Redesigning an antibody Fv against an HTH cro/C1-type domain protein

The target is an HTH cro/C1-type domain-containing protein from Alphaproteobacteria: MSEAMIIDPERLVLVRKTRKIGRPKLAKLTGLSERAIARLEGALNAKGDVPLATVHRIAIALQVRPELLTGQLPFTMAALLPTEVPDCCSCGTCTAH

The starting antibody Fv is: VH: EVQLEQSGAELMKPGASVKISCKATGYTSTRRFMEWIKQRPGHSLEWIGEISLSSGIAYYNEKVKGKVTFTADASSNTAYMQLSSLTSEDSAVYYCARKDSNIYYWGQGTTLTVSS VL: DIELTQSPATLSVTPGDSVSLSCRASQSVDDLLHWYQQKSHESPRLLIKYADELISGIPSRFSGSGSGTDFTLSINSVETEDFGVYFCQQFSDDGYTFGGGTKLDIK

Backbone model:
């Protein structure tokens, strides 16, 4: 079964804007449509799950931990600093190399 | 239902500073951006910028760099916009607006008049 | 900045007419465009989100279409309450911009 996560819309906006990446560029980097990204940024996702793999692709594009986007980490200035390749220990794919 | 209450009309002299407030009532979500929009008489709407009420992080239209400062008080659900070094070009109605899901709520507007 | 050009600037009609209002973007905004109505001495009201999605509570005589650079707001059988100014707004990039507006007047 694929795991699903809920992205915090405000956090997604804050991180993306901090990286000065527009929605068109984020769409290209993640394989999502601009509309899908805009809805993630403006929608409550209480019923709409995002596949864990999709969260991971967004986190890579934005150079942050996936847990920052989902709200599992505190939203701090330190967490906004670009990280090298995001840690995916929570996604289950880290061991695949 | 969300309501946005803005501070009252302001009559100011050139060179002064003014601070306009926008208080959100109706529910307590502080994790959404508050937008600020300017409308001069007979002109279209102009986006000034936005502030996250939860983080205090603000983003500004480059055209207003140095003119405008946003602040927020998350405990009172209130956003503030300060305009400095006022000129007649700053005379306008200023709106706050809140994006919540795909619904925009607008304040009633604050009229700023700058005259000598 | 992405410029939005609205036409016509003023449109005079009688109640019952059907109208189309145009908004053209200087570059593609995909479908990231909203339509607003502003009546005299009122705050703007959102009518259409994402180019074609009608906001709950807005009459079904309003509809939106388009993507990319060319967008249309249509009003089927204009009613007297529909007179006012209509604005389009793009949010594709982070420097949100509005069109100059189309004033819908009674003929």
């Amino acid at each position: 079964m694929s795991e699903a996560m809920i992205i915090d819309p405000e956090r997604l906006v804050l991180v993306r804007k901090t990286r000065k990446i527009g929605r068109p560029k984020l769409a290209k980097l993640t394989g999502l449509s601009e509309r899908a990204i805009a809805r993630l940024e403006g929608a409550l996702n209480a019923k709409g799950d995002v596949p864990l793999a999709t969260v991971h692709r967004i986190a890579i594009a934005l150079q942050v931990r996936p847990e920052l986007l989902t709200g599992q980490l505190p939203f701090t200035m330190a967490a906004l600093l670009p990280t090298e390749v995001p840690d995916c220990c929570s996604c289950g794919t880290c061991t695949a190399h | 239902e969300v309501q946005l209450e803005q501070s009252g009309a302001e009559l100011m002299k050139p060179g002064a500073s003014v601070k306009i407030s926008c208080k959100a009532t109706g529910y307590t979500s502080t994790r959404r951006f508050m937008e600020w929009i300017k409308q001069r008489p007979g002109h279209s709407l102009e986006w000034i910028g936005e502030i996250s009420l939860s983080s205090g992080i603000a983003y500004y239209n480059e055209k207003v760099k140095g003119k405008v400062t946003f602040t927020a008080d998350a405990s009172s659900n209130t956003a503030y916009m300060q305009l400095s070094s006022l000129t007649s070009e700053d005379s306008a109605v200023y709106y706050c607006a809140r994006k919540d899901s795909n619904i925009y709520y607008w304040g009633q507007g604050t009229t700023l008049t700058v005259s000598s | 900045d992405i410029e939005l050009t609205q036409s016509p600037a003023t449109l005079s009609v009688t109640p019952g007419d059907s109208v189309s209002l145009s908004c053209r973007a200087s570059q593609s905004v995909d479908d990231l465009l909203h339509w607003y109505q502003q009546k005299s001495h009122e705050s703007p009201r959102l009518l259409i989100k994402y180019a074609d999605e009608l906001i709950s509570g807005i009459p079904s005589r309003f509809s939106g279409s388009g993507s990319g650079t060319d967008f249309t707001l249509s009003i089927n059988s204009v009613e007297t309450e529909d007179f006012g100014v209509y604005f389009c707004q793009q949010f594709s990039d982070d420097g949100y911009t509005f069109g100059g507006g189309t004033k819908l007047d009674i003929k």

The site combines a hydrophobic patch (Val13, Leu14, Phe75, Met77) beside Glu10, a largely basic surface (Arg16, Lys17, Arg23, Arg35, Arg39) interrupted by Glu34, and a loop from Gly42 to Ala46. Antibody residues are marked HC or LC for heavy or light chain and numbered sequentially along each; unmarked residues belong to the target. All structures and binding effects here are predictions, and none is an experimental finding.

1. With tyrosine in place of HC Ser101 and tryptophan in place of LC Asp94, predicted affinity is about the same. The tyrosine rests against Gly42, replacing a backbone hydrogen bond. The tryptophan gives up a salt bridge to Arg16 but lies along Lys17, Lys20 and Ile21, hydrogen bonding to Lys17. Gains and losses may cancel, and neither swap is kept.

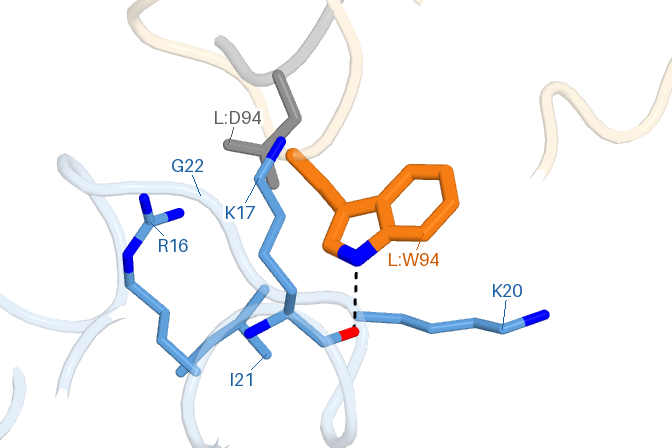
Tryptophan in place of LC Asp94 near Arg16, Lys17 and Ile21, with the old side chain gray, the new one orange and target residues blue. Only one of the repeated predictions is pictured each time, with dashes for its possible hydrogen bonds; the description keeps to bonds found in a majority of the models.

2. Arginine in place of HC Tyr59 and tyrosine in place of LC Phe91 make predicted affinity far lower. Originally, HC Tyr59 lies against Leu14 and Lys17 and bonds to the Leu14 backbone, while the LC Phe91 backbone bonds to Arg23. The variant cannot be placed reliably, so repulsion between the new arginine and Lys17 is only a possibility.

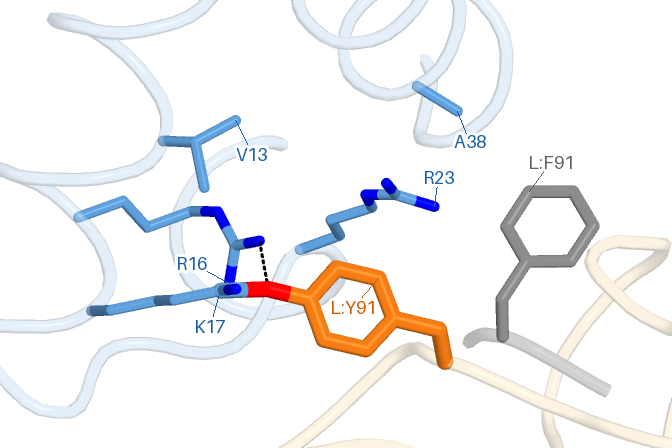
Tyrosine in place of LC Phe91, with Arg16, Lys17 and Arg23.

3. This round puts arginine in place of both HC Ser52 and LC Tyr50, and the modelled interface deteriorates sharply. The serine normally hydrogen bonds to Glu10, and the tyrosine lies against Arg35 and Arg39. No dependable structure emerges, but one arginine may crowd a small space while the other meets like charges.

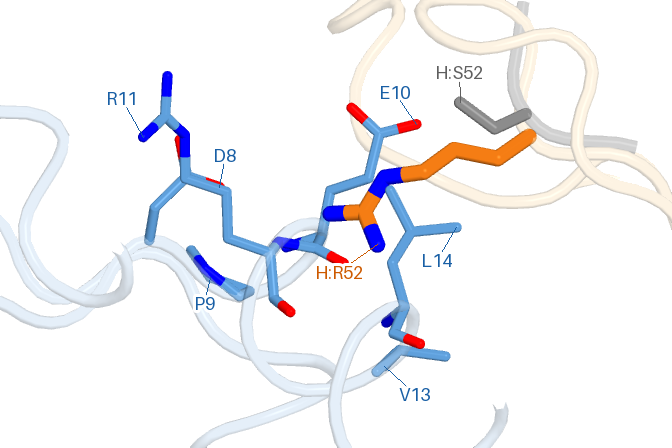
Arginine in place of HC Ser52 near Glu10 and Leu14, overlaid on the earlier design's pose.

4. Four swaps come together: leucine in place of HC Arg31, tryptophan in place of HC Tyr59, glutamate in place of LC Leu32 and aspartate in place of LC Tyr96. Predicted affinity is far lower, and the binding geometry is uncertain. Removing the HC Arg31 salt bridge to Asp8 could hurt, as could an acid where LC Leu32 touches Glu34.

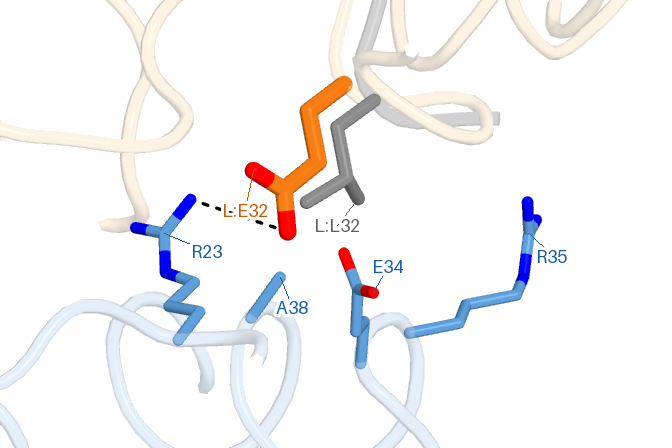
Glutamate in place of LC Leu32, with Glu34 and Arg35.

5. The modelled interface deteriorates greatly with valine in place of LC Leu32 and tyrosine in place of LC Ser92. The leucine sits against Glu34 and Arg35, while the serine only grazes Arg23, Pro24 and Glu34. Without a trustworthy pose for the variant, the cause stays open.

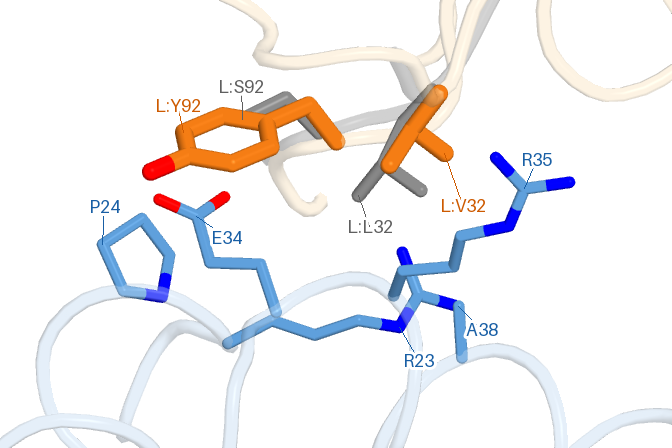
Tyrosine in place of LC Ser92 and valine in place of LC Leu32 near Pro24 and Glu34, overlaid on the earlier pose.

6. Methionine in place of HC Ser55 and tyrosine in place of HC Ile57 leave predicted affinity essentially unchanged. Both new CDR-H2 side chains reach Leu14 and Phe75, where the old pair meets only Leu14. The extra contact brings no evident benefit, so the starting Fv remains the best design so far.

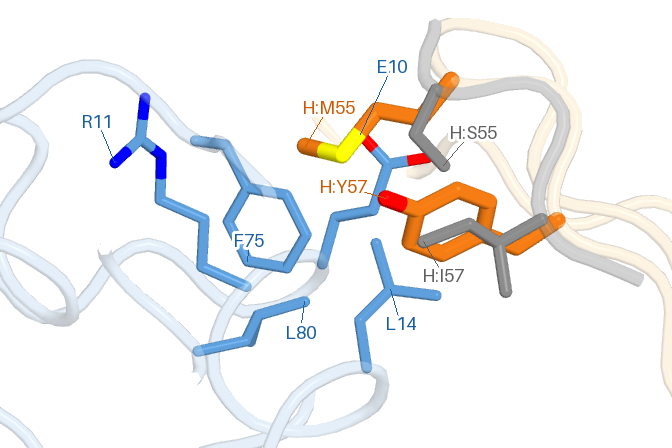
Methionine in place of HC Ser55 and tyrosine in place of HC Ile57, with Leu14 and Phe75.

7. With valine in place of HC Ser55 and serine in place of LC Asp30, predicted affinity is far higher. Valine nestles against Leu14 and Phe75, where serine hardly reaches, and the light chain swap removes a negative charge close to Glu34. HC Ile57 also gains contact with Met77. Better hydrophobic burial, relief of repulsion or both may be responsible. Both swaps carry forward.

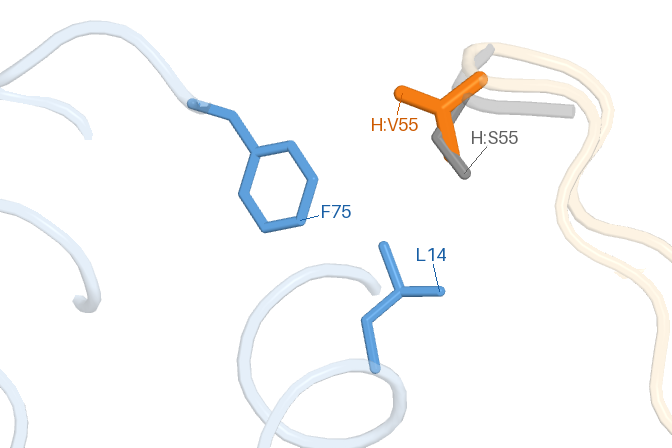
Valine in place of HC Ser55, with Leu14 and Phe75.

8. Leucine in place of HC Ser52 and alanine in place of LC Ser92 give far lower predicted affinity than the best design so far. The new contacts are uncertain, but leucine has no hydroxyl to offer Glu10. That seems a likelier cause than trimming the loosely engaged light chain serine.

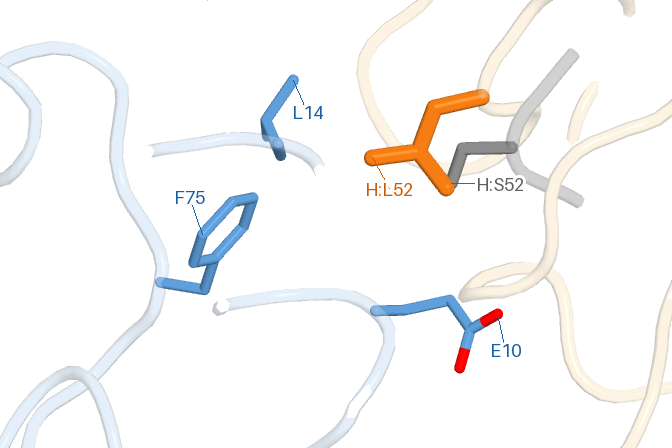
Leucine in place of HC Ser52, with Glu10, Leu14 and Phe75.

9. Next come phenylalanine in place of HC Ser54 and isoleucine in place of LC Leu32, and the modelled interface deteriorates. Phenylalanine forfeits a hydrogen bond to Glu10. Isoleucine keeps contact with Glu34 but lets go of Arg35, which also loses a salt bridge to LC Asp52. Either region could account for the decline.

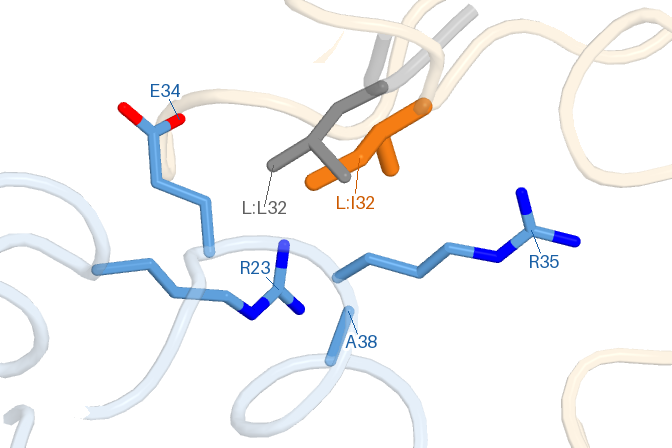
Isoleucine in place of LC Leu32, with Glu34 and Arg35.

10. Predicted affinity is much lower with proline in place of HC Ser54 and aspartate in place of LC Glu53. No reliable pose is available to explain it. Proline cannot donate the serine's hydrogen bond to Glu10, however, and the shorter acid may struggle to reproduce glutamate's salt bridges to Arg35 and Arg39.

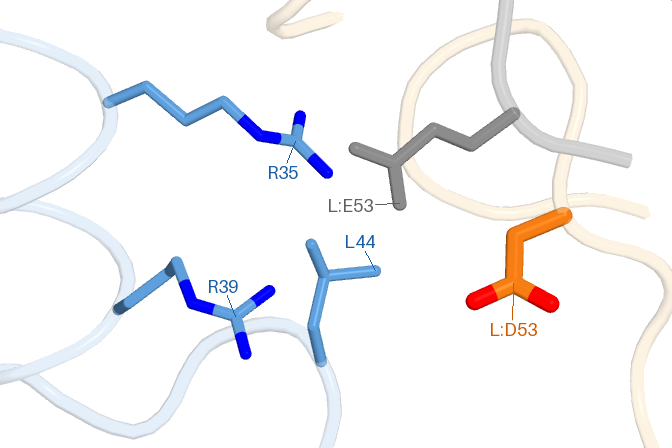
Aspartate in place of LC Glu53, with Arg35 and Arg39.

11. With methionine in place of HC Phe33 and arginine in place of HC Ser52, the modelled interface deteriorates severely. The phenylalanine ring covers Glu10, Val13 and Leu14, whereas methionine finds no lasting contact. Arginine forms a salt bridge to Glu10, but HC Val55 comes away from Leu14. The charge pair apparently cannot repay the lost packing.

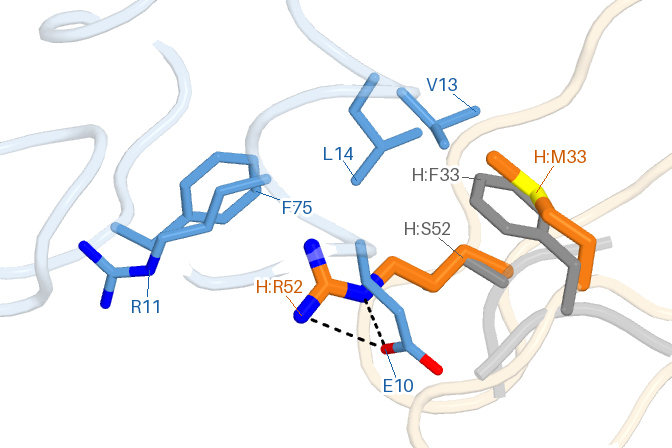
Arginine in place of HC Ser52 and methionine in place of HC Phe33, with Glu10, Val13 and Leu14.

12. This round puts isoleucine in place of HC Tyr104 and leucine in place of LC Ser92, and the modelled interface improves. Isoleucine reaches Leu44, where tyrosine has no stable partner. Leucine turns a glancing contact into packing against Pro24 and Glu34, and its backbone bonds to Arg23. Together these gains seem to outweigh the hydrogen bonds lost at HC Tyr59. Both swaps are kept.

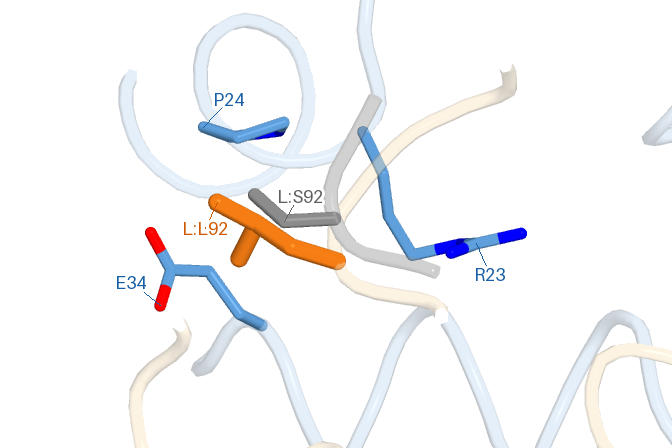
Leucine in place of LC Ser92, with Arg23, Pro24 and Glu34.

13. Predicted affinity holds about level with serine in place of HC Thr30 and tyrosine in place of HC Lys99. Serine, like threonine, only brushes Pro9 and Glu10. Tyrosine replaces a disengaged lysine and settles against Ala43 and Leu44, yet the pair yields no clear gain and is not adopted in this round.

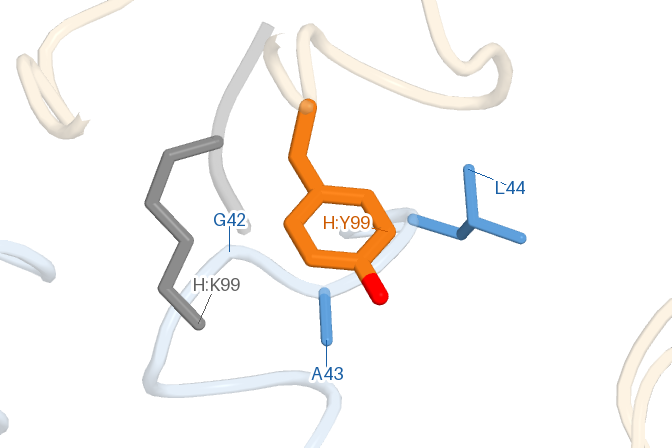
Tyrosine in place of HC Lys99, with Gly42, Ala43 and Leu44.

14. Serine in place of HC Thr30 and tyrosine in place of HC Lys99 return, joined by aspartate in place of HC Asn102 and serine in place of HC Ile103. Predicted affinity is higher, and all four carry forward. Comparison with round 13 points to the added pair, alone or in concert with the others. Both only skim the target loop at Leu44, so the effect may be indirect: hydrogen bonds appear from HC Arg31 to the Glu41 backbone and from LC Lys49 to Asn45.

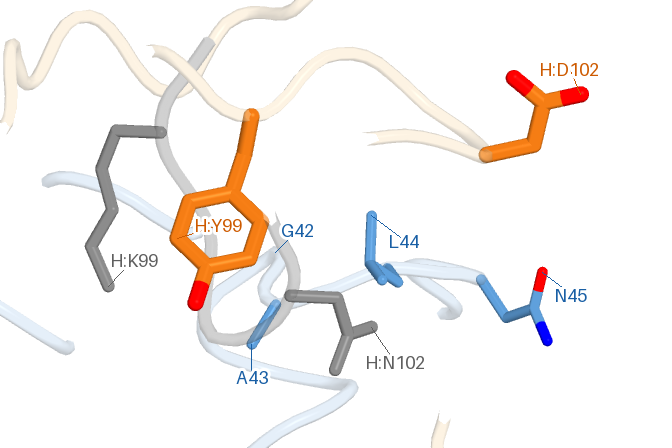
Tyrosine in place of HC Lys99 and aspartate in place of HC Asn102, with Ala43, Leu44 and Asn45.

15. The swaps are tyrosine in place of HC Asp100, threonine in place of HC Ser103, leucine in place of LC Asp31 and isoleucine in place of LC Leu92. The modelled interface deteriorates. The two heavy chain positions make little contact before or after. Likelier causes are the lost LC Asp31 salt bridge to Arg35, the lost LC Leu92 backbone bond to Arg23, and HC Ile104 parting from Leu44.

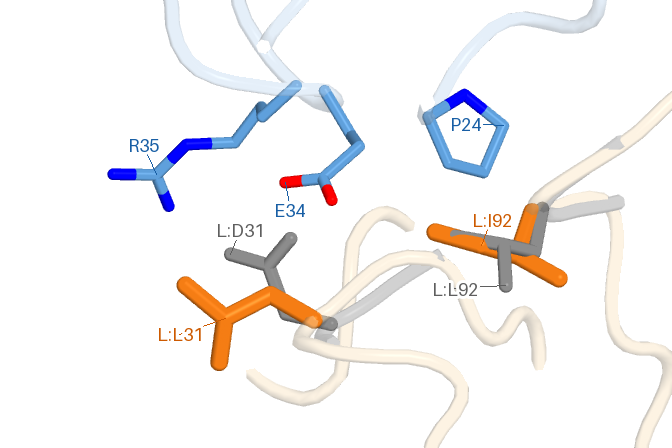
Isoleucine in place of LC Leu92 and leucine in place of LC Asp31, with Pro24, Glu34 and Arg35.

16. With tyrosine in place of HC Ser30, asparagine in place of HC Ser54, isoleucine in place of HC Val55 and methionine in place of HC Ile104, predicted affinity is lower. Tyrosine gains contacts with Ile7, Pro9, Gly42 and Ala46, asparagine still bonds to Glu10, and isoleucine retains Leu14 and Phase-specific packing on Phe75. However, methionine scarcely reaches Leu44 and HC Phe33 loses Leu14, which may matter more.

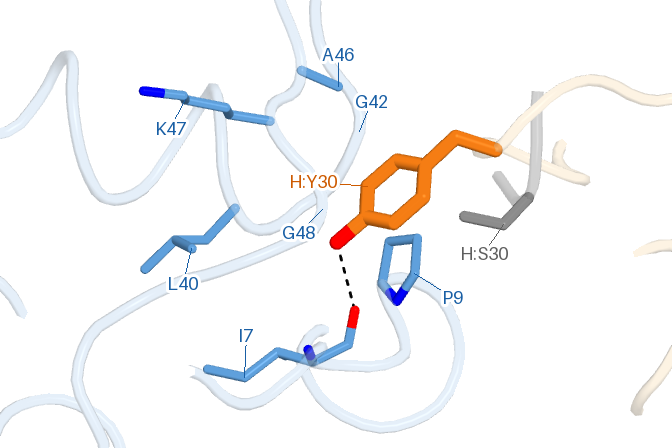
Tyrosine in place of HC Ser30 near Ile7, Pro9, Gly42 and Ala46, with the old binder overlaid on the new pose.

The best design overall comes from round 14, with predicted affinity far higher than at the start: VH: EVQLEQSGAELMKPGASVKISCKATGYTSSRRFMEWIKQRPGHSLEWIGEISLSVGIAYYNEKVKGKVTFTADASSNTAYMQLSSLTSEDSAVYYCARYDSDSIYWGQGTTLTVSS VL: DIELTQSPATLSVTPGDSVSLSCRASQSVSDLLHWYQQKSHESPRLLIKYADELISGIPSRFSGSGSGTDFTLSINSVETEDFGVYFCQQFLDDGYTFGGGTKLDIK

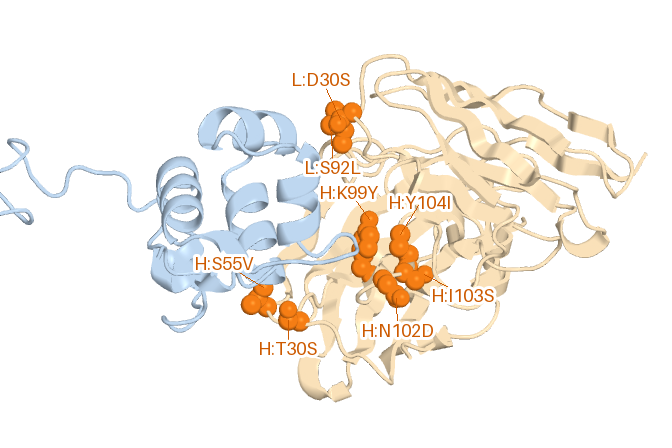
The final complex, with the target pale blue, the binder pale orange and side chains that differ from the start as orange spheres.

The predictions favor a binder that covers the hydrophobic surfaces while pairing the surrounding charges, although no swap is tested alone. Around Leu14, that means aromatic rings at HC Phe33 and HC Tyr59, with compact aliphatic side chains at HC Val55 and HC Ile57. Glu10 is well served by the small hydroxyl-bearing HC Ser52 and HC Ser54. At Leu44, the models favor HC Tyr99 and HC Ile104, accompanied by polar HC Asp102 and HC Ser103.

On the basic surface, they favor acids: LC Asp31 and LC Glu53 for Arg35, and LC Asp94 for Arg16 and Lys17. LC Leu32, LC Tyr50 and LC Leu92 supply packing, backbone groups hold Arg23, and neutral LC Ser30 sits near Glu34.

The predictions argue against acids beside Glu34, bulky replacements for the serines at Glu10, weakening the contacts with Arg35, and trading established packing on Leu14 or Leu44 for new contacts elsewhere.